# An antibody Fv against a Helicobacter FeoA-like domain

The surface this Fv covers is a stretch of strands, bordered by loops and a helix, on the ferrous iron transporter FeoA-like domain-containing protein of Helicobacter. Every structure and outcome here is computed, and none is measured.

Target: MKLDTCEYNRSYKVTAINLEDIVAKERLASLGIVIGALITSLQTSAKKATISVQVHQTIIALRSEEARQIEVEPM

Starting design: VH: QVQLQESGPGLVKPSETLSLTCTVSGFSDDINVWSWIRQPPGKGLEWIGYIFSTGSSDFHSPLKSRVTISVDTSKNQFSLKLSSVTAADTAVYYCAKVTIEIRPSSVGTIYFGYWGQGTLVTVSS VL: DIQMTQSPSSLSASVGDRVTITCRASENVYNNLAWYQQKQGKAPKLLLYAADKLEDGVPSRFSGSGSGTDYTLTISSLQPEDFATYFCQHFLQTPWTFGQGTKLEIK

Computed backbone of the complex, before any changes:
Amino acid sequence: MKLDTCEYNRSYKVTAINLEDIVAKERLASLGIVIGALITSLQTSAKKATISVQVHQTIIALRSEEARQIEVEPM
Amino acid sequence: QVQLQESGPGLVKPSETLSLTCTVSGFSDDINVWSWIRQPPGKGLEWIGYIFSTGSSDFHSPLKSRVTISVDTSKNQFSLKLSSVTAADTAVYYCAKVTIEIRPSSVGTIYFGYWGQGTLVTVSS
Amino acid sequence: DIQMTQSPSSLSASVGDRVTITCRASENVYNNLAWYQQKQGKAPKLLLYAADKLEDGVPSRFSGSGSGTDYTLTISSLQPEDFATYFCQHFLQTPWTFGQGTKLEIK
């Protein structure tokens, strides 16, 4: 399933990162968003353009188009 | 346009529970995250914790066992409870709105853009 | 936990001086850093976010710079209303700790 469709406050494991933009992919990796990482979906913005997630103790804001390219599975 | 106001008792007895409410007015279409911060008289700022309107929260570790932050979106309020207080919990307590913005080359930008005026809570017999 | 250490702890300066305050993080915070001004008896006021972005309504004499673990707040020409305590804060991971503050006093 895609990261932008996850339930709030539930943990998911990243199974694929399908971004073509190398800079964006490296940015996500530096933040801890890699295959095997545990992510919790926290909230979407009012216009649903932005998704906040937690990786360990870090809150990360993602664009919805980025989140759609990240595949996850429920824990 | 966003405004925050702390309210609650200014005096709390040792071992009792400190209870504060922050009332929020004016809204933005940002993600709704709120935080409590405190400042002992004449000292620095200490982050207490945050809460998302979806219920997700985190706290400063030394306070975690004593602190509860909750949100009531129907009343545009969020609250702080701190149990088993001592004189060390005497401080000015601030509520703040957390702003989260996306930046092209970073983790998204977080800051406390809006603060309440602060309320002094004294822990004394 | 990431510790934030401000330097100096206090500073005396004259109107018109250039003032520099530093904030050192115990590890890289990737520009996830804000600066606040606090006047006596008032709430902190946001000056800068993302290390170098000026909040709307803040005078342009305030600027921020730095990267990694070392960040700097600069006031290019000190004004009478700038005498206050200044705090940095990081937002990379919880806890979102503050520096201990820098008190800027009139000389």

Numbering is sequential along each chain. Binder residues are marked VH or VL; the others belong to the target.

## VH D29H, Y50I, F52Y and VL L92T

The first candidate carries VH D29H, Y50I, F52Y and VL L92T, and its predicted grip is greatly loosened. Originally, both CDR-H2 aromatics, VH Tyr50 and Phe52, lean on Ile59, the latter also meeting Leu42 and Gln43. Reshaping this cluster may be costly, but no reliable pose emerges to show it.

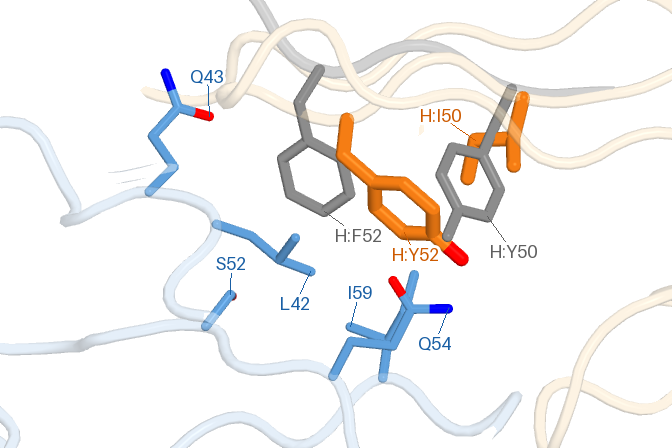
VH F52Y and Y50I, overlaid on the earlier pose near Leu42, Gln43 and Ile59, with old side chains gray, new ones orange and target residues blue. In every panel, a dashed line is a polar contact in that particular model; a bond that most other predictions lack is treated as absent in the text.

## VH S56A, I102R, V107L

With VH S56A, I102R and V107L, the binder should bind more avidly than the starting design. In CDR-H3, VH Arg102 gives up isoleucine's packing on Thr50, Ala61 and Leu62 but forms a salt bridge with Glu66, despite lying against the like-charged Arg63. VH Leu107 meets Arg27 and Leu28, where valine met Leu31, while VH Ala56 only grazes the target. The credit cannot be divided, and all three are carried forward.

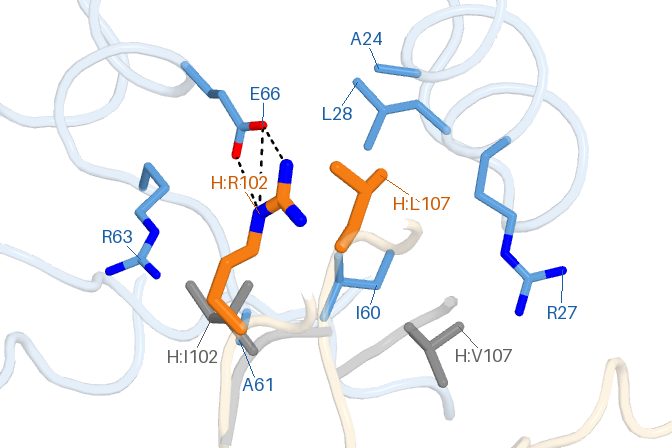
VH I102R and V107L near Arg27, Leu28, Arg63 and Glu66.

## VH D29E, D30F, F52R, G55I

Should VH D29E, D30F, F52R and G55I be made, recognition is predicted to deteriorate sharply. No dependable pose is found. Arginine would bring charge to the largely nonpolar seat of VH Phe52, and isoleucine might crowd the loop beside Asn9.

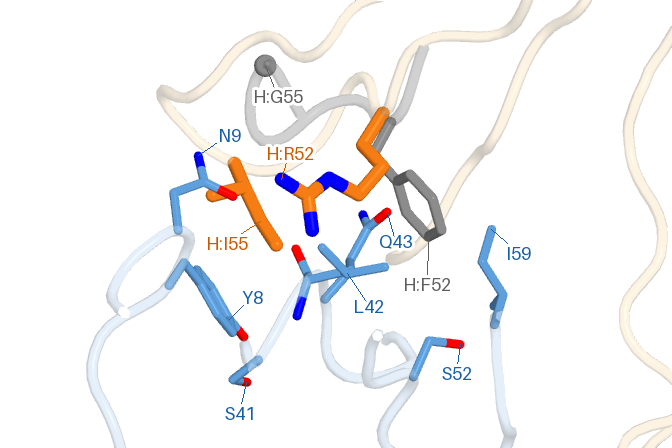
VH F52R and G55I, overlaid on the earlier pose near Asn9, Leu42 and Ile59.

## VH I31Y, F52I, I100H

VH I31Y, F52I and I100H greatly loosen the modelled grip, leaving the pose uncertain. VH Ile31 in CDR-H1 had rested on Gln43, Ser45 and Ser52. Tyrosine may be too large there, and isoleucine may not reproduce the flat face of VH Phe52.

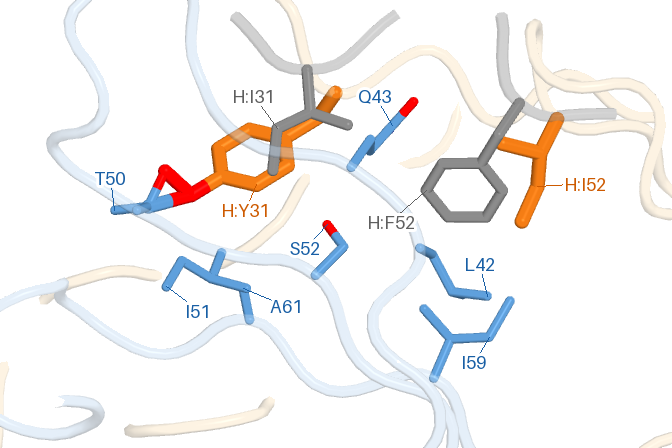
VH I31Y and F52I near Gln43, Ser52 and Ile59.

## VH T54S, G108L, I110L, G113A

The candidate with VH T54S, G108L, I110L and G113A should bind far more avidly than the best design so far. VH Leu108 covers Ile59 and Ile60, where glycine merely brushed Ala61, plausibly burying more hydrophobic surface. VH Ser54 keeps threonine's contacts with Tyr8 and the Leu42 backbone, but its own backbone now bonds to Gln43 instead of Asn9. VH Leu110 leaves Ile59, and VH Ala113 has no lasting contact.

The pose shifts too: VH Asp30 gains a hydrogen bond to the Ala46 backbone and VH Tyr50 one to Gln54, while VH Arg102 loses both Glu66 and Arg63. No substitution is isolated, and all four are kept.

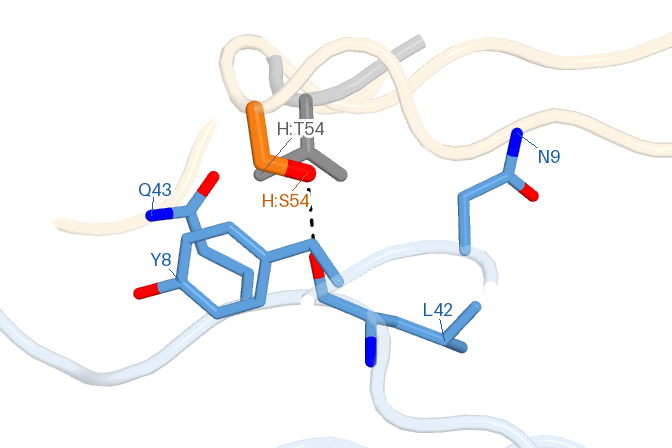
VH T54S near Tyr8, Asn9, Leu42 and Gln43.

## VH S106G

Should VH S106G be made, recognition is expected to improve. Glycine gives up serine's side-chain hydrogen bonds to Arg27 and Ala61 but keeps the backbone pairing with Ala61, and the VH Ser105 backbone now takes up Arg27. Glycine's flexibility may let CDR-H3 settle more comfortably. It is carried forward.

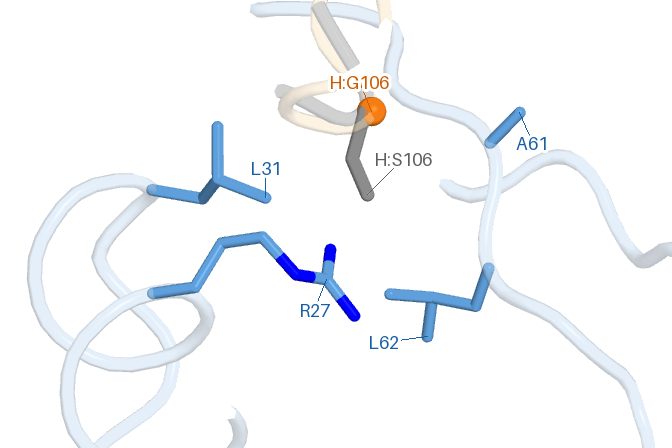
VH S106G near Arg27 and Ala61.

## VH D30L, Y50T, S57D, S105Y

The binder is altered by VH D30L, Y50T, S57D and S105Y, and its predicted grip is much weakened. There is no trustworthy pose. Leucine cannot make the side-chain hydrogen bond of VH Asp30 to Ala46, and threonine is probably too short to span Gln54 and Ile59 as VH Tyr50 does.

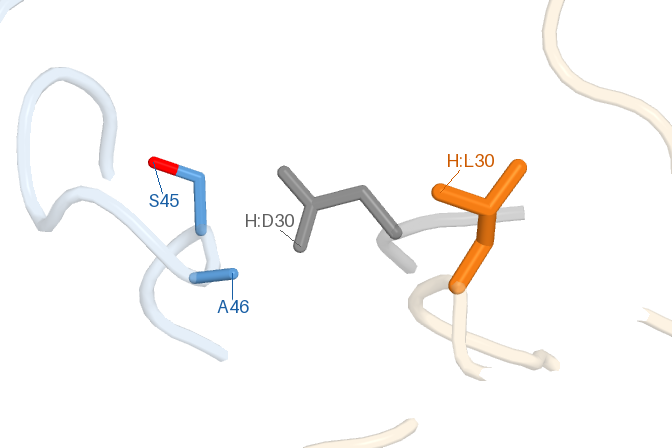
VH D30L, overlaid on the earlier pose near Ser45 and Ala46.

## VH S57T, R103S, L108A

With VH S57T, R103S and L108A, the binder should bind far less avidly than the best design so far. VH Ala108 pairs with the Ile59 backbone but no longer covers Ile60, suggesting that hydrophobic bulk matters here. VH Thr57 loses the backbone hydrogen bond to Asn9, and VH position 103 stays clear of the target.

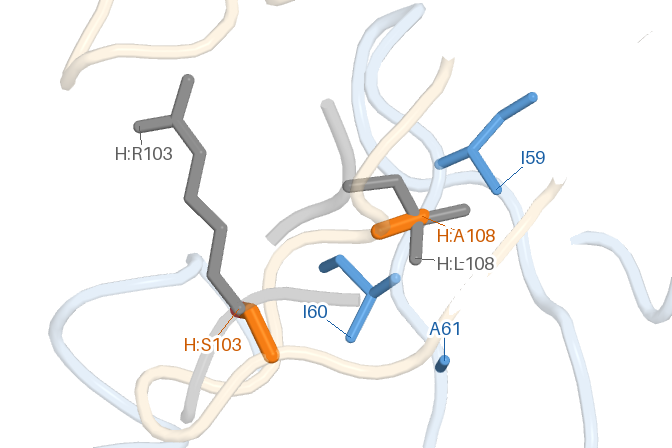
VH L108A and R103S near Ile59, Ile60 and Ala61.

## VH F52N, G106L and VL L92T

Should VH F52N, G106L and VL L92T be made, predicted recognition falls steeply, with no settled pose. Asparagine lacks the broad packing face of VH Phe52, and leucine may crowd the close approach of VH Gly106 to Ala61.

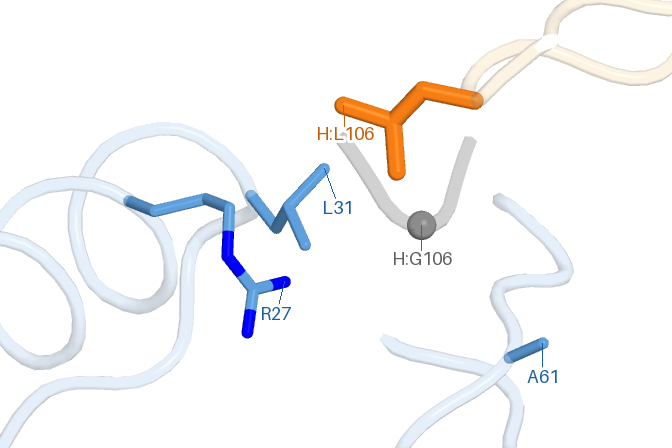
VH G106L, overlaid on the earlier pose near Arg27, Leu31 and Ala61.

## VH S54G, S105G, G106N and VL L92G

VH S54G, S105G, G106N and VL L92G greatly loosen the computed grip, and the pose is unresolved. VH position 54 loses the hydroxyl suited to bonding with Leu42. The other positions bind Arg27, Ala61 and Thr58 through backbone, so changed loop geometry may contribute.

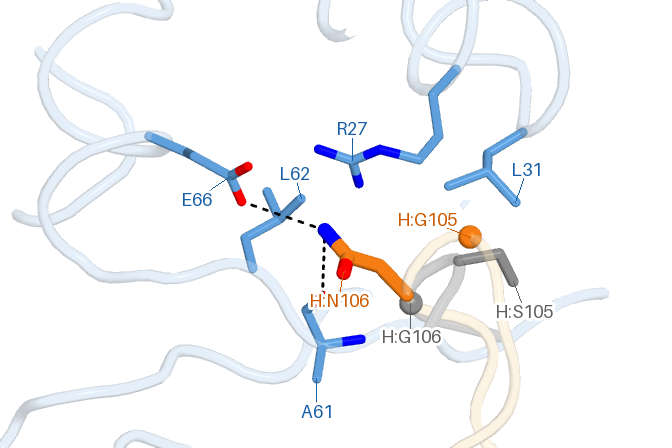
VH G106N and S105G near Arg27 and Ala61.

## VH A56M, S105R, L108Y

The candidate with VH A56M, S105R and L108Y should bind far less avidly than the best design so far. No reliable pose results. Each side chain grows, perhaps overfilling the sites at Asn9 and Leu42 or at Ile59 and Ile60, and VH Arg105 would bring like charge toward Arg27.

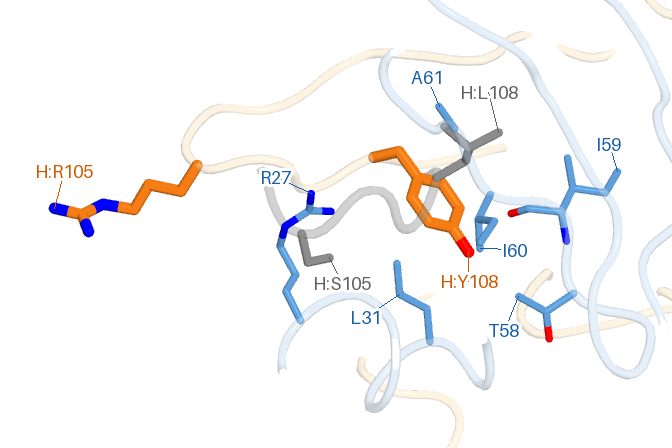
VH L108Y and S105R, overlaid on the earlier pose near Arg27, Ile59 and Ile60.

## VL Q93R

Should VL Q93R be made, recognition is predicted to continue essentially unaltered. Arginine in CDR-L3 lies against Gln57 as glutamine does, and its charge finds no evident partner. VL Gln93 stays.

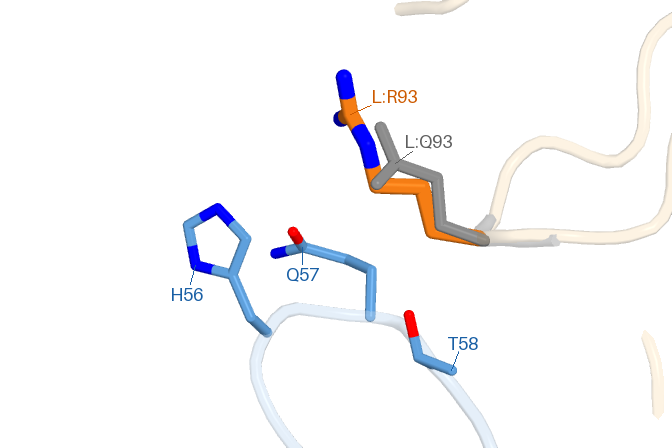
VL Q93R near His56, Gln57 and Thr58.

## VH Y50R, R102H, L107T and VL Q93L

The binder is altered by VH Y50R, R102H, L107T and VL Q93L, and its modelled grip is greatly loosened. With no credible pose, the cause is open. Swapping VH Tyr50 for a charged residue beside Ile59 is one suspect; the other positions contact Ala61 and Gln57 or only skim Leu31.

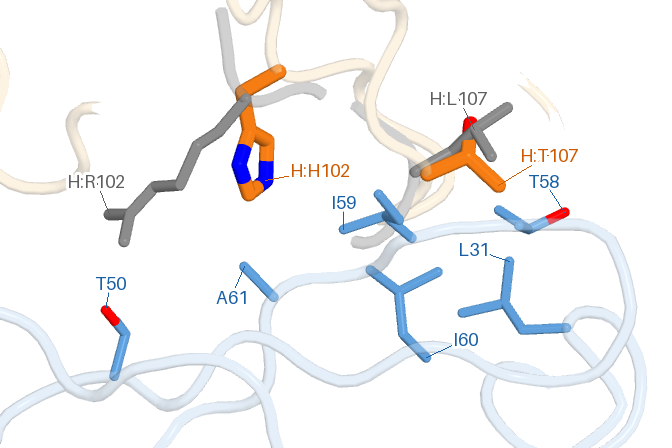
VH L107T and R102H near Leu31, Ile60 and Ala61.

## VH S105A, L107V, L108M

With VH S105A, L107V and L108M, the binder should bind less avidly than the best design so far. VH Ala105 keeps the backbone bond to Arg27, VH Val107 still only brushes Leu31, and VH Met108 covers Ile59, Ile60 and now Ala61. VH Phe52 slips off Ser52, but the contacts do not clearly explain the decline.

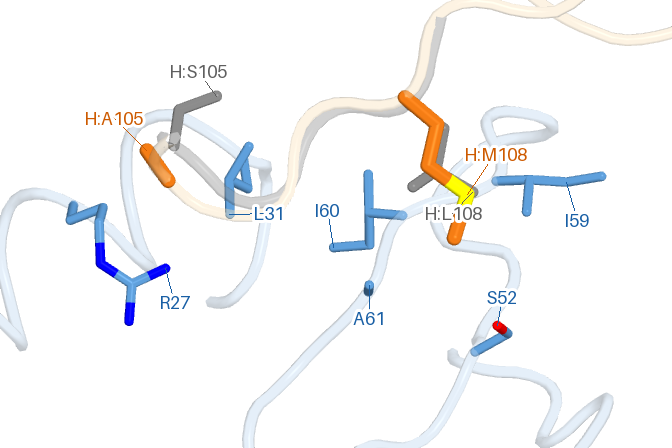
VH L108M and S105A near Arg27, Ile59, Ile60 and Ala61.

## VH S57T

Should VH S57T be made alone, predicted recognition stays about the same. The hydrogen bond to Asn9 uses backbone and survives the extra methyl. That points to VH L108A or R103S as the likelier cause of the earlier loss. VH Ser57 stays.

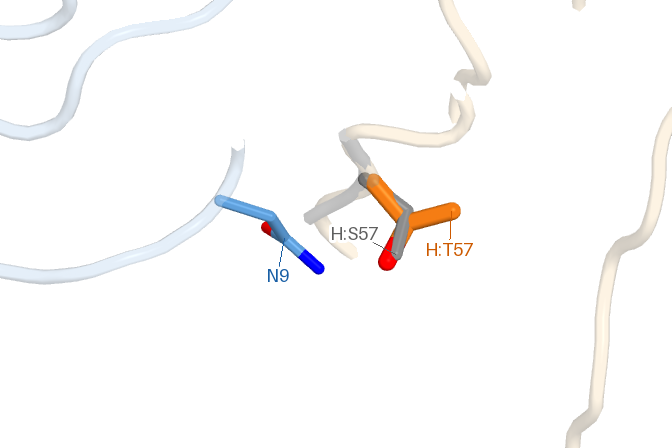
VH S57T beside Asn9.

## VH S54R, R102L and VL Q93A

VH S54R, R102L and VL Q93A markedly loosen the predicted grip. VH Arg54 packs against Tyr8 and Gln43 but loses serine's bond to the Leu42 backbone, and nearby VH Ser57 releases Asn9, as though the larger residue disturbs CDR-H2. VH Leu102 hardly reaches Ala61, whereas VL Ala93 still meets Gln57.

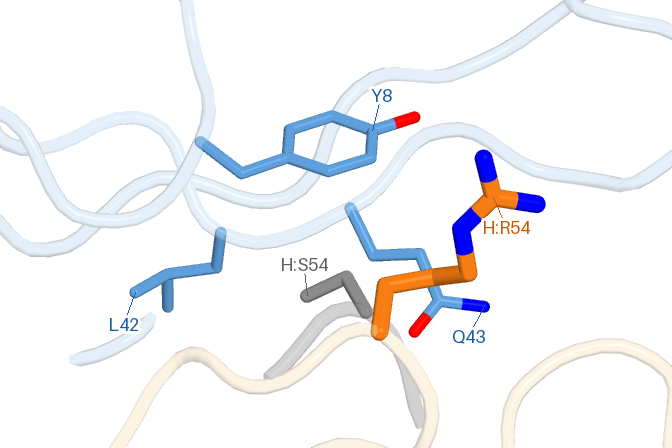
VH S54R near Tyr8, Leu42 and Gln43.

## VH S57T, G106S, L108P and VL L92G

The candidate with VH S57T, G106S, L108P and VL L92G should bind far less avidly than the best design so far. VH Ser106 regains its hydrogen bonds while VH Ser105 loses Arg27, reversing the earlier exchange. VH Pro108 still covers Ile59 and Ile60 but may constrain the loop. VH Thr57 loses its bond to Asn9, and VL Gly92 keeps the one to Thr58.

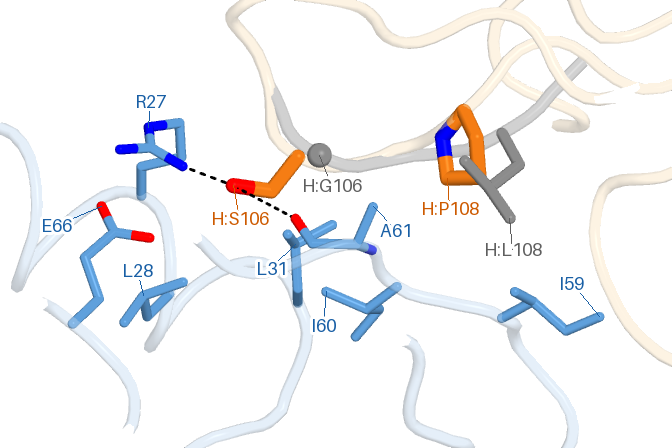
VH G106S and L108P near Arg27, Ile59, Ile60 and Ala61.

## What the target wants

The best design overall carries VH T54S, S56A, I102R, S106G, V107L, G108L, I110L and G113A. It is predicted to bind far better than the start, with a confidently modelled interface.

Final design: VH: QVQLQESGPGLVKPSETLSLTCTVSGFSDDINVWSWIRQPPGKGLEWIGYIFSSGASDFHSPLKSRVTISVDTSKNQFSLKLSSVTAADTAVYYCAKVTIERRPSGLLTLYFAYWGQGTLVTVSS VL: DIQMTQSPSSLSASVGDRVTITCRASENVYNNLAWYQQKQGKAPKLLLYAADKLEDGVPSRFSGSGSGTDYTLTISSLQPEDFATYFCQHFLQTPWTFGQGTKLEIK

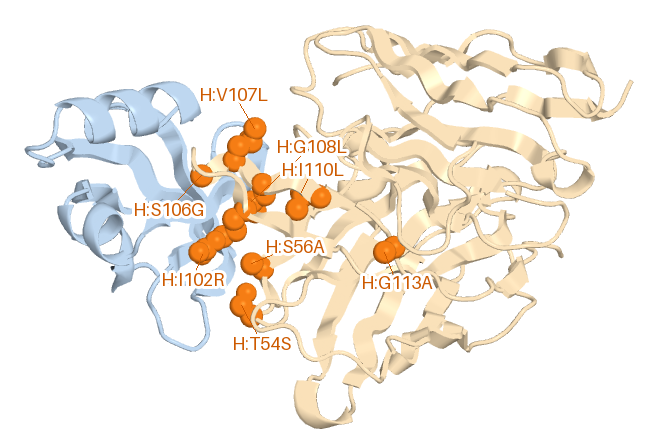
The final complex, with the target pale blue, the binder pale orange and side chains that differ from the start as orange spheres.

The predictions favor a hydrophobic collar around Ile59, made of VH Tyr50, Phe52, Leu108 and VL Trp96, with the leucine also covering Ile60. Around it they favor polar anchors: VH Asp30 to Ala46, VH Tyr50 and Asp58 to Gln54, and a small hydroxyl residue at VH position 54 to Leu42.

Backbone hydrogen bonds hold the edges, from VH Ser57 to Asn9, VH Ser105 to Arg27, VH Gly106 to Ala61, VL Leu92 to Thr58 and VL Thr94 to Gln57. Glycine is preferred over serine at VH position 106, while VH position 57 accepts threonine and VL position 93 arginine.

The models argue against replacing VH Tyr50, Phe52 or Leu108, and against bulky side chains at VH positions 54, 56, 105 and 106. Those warnings come from combined substitutions, so they are less certain for any single position.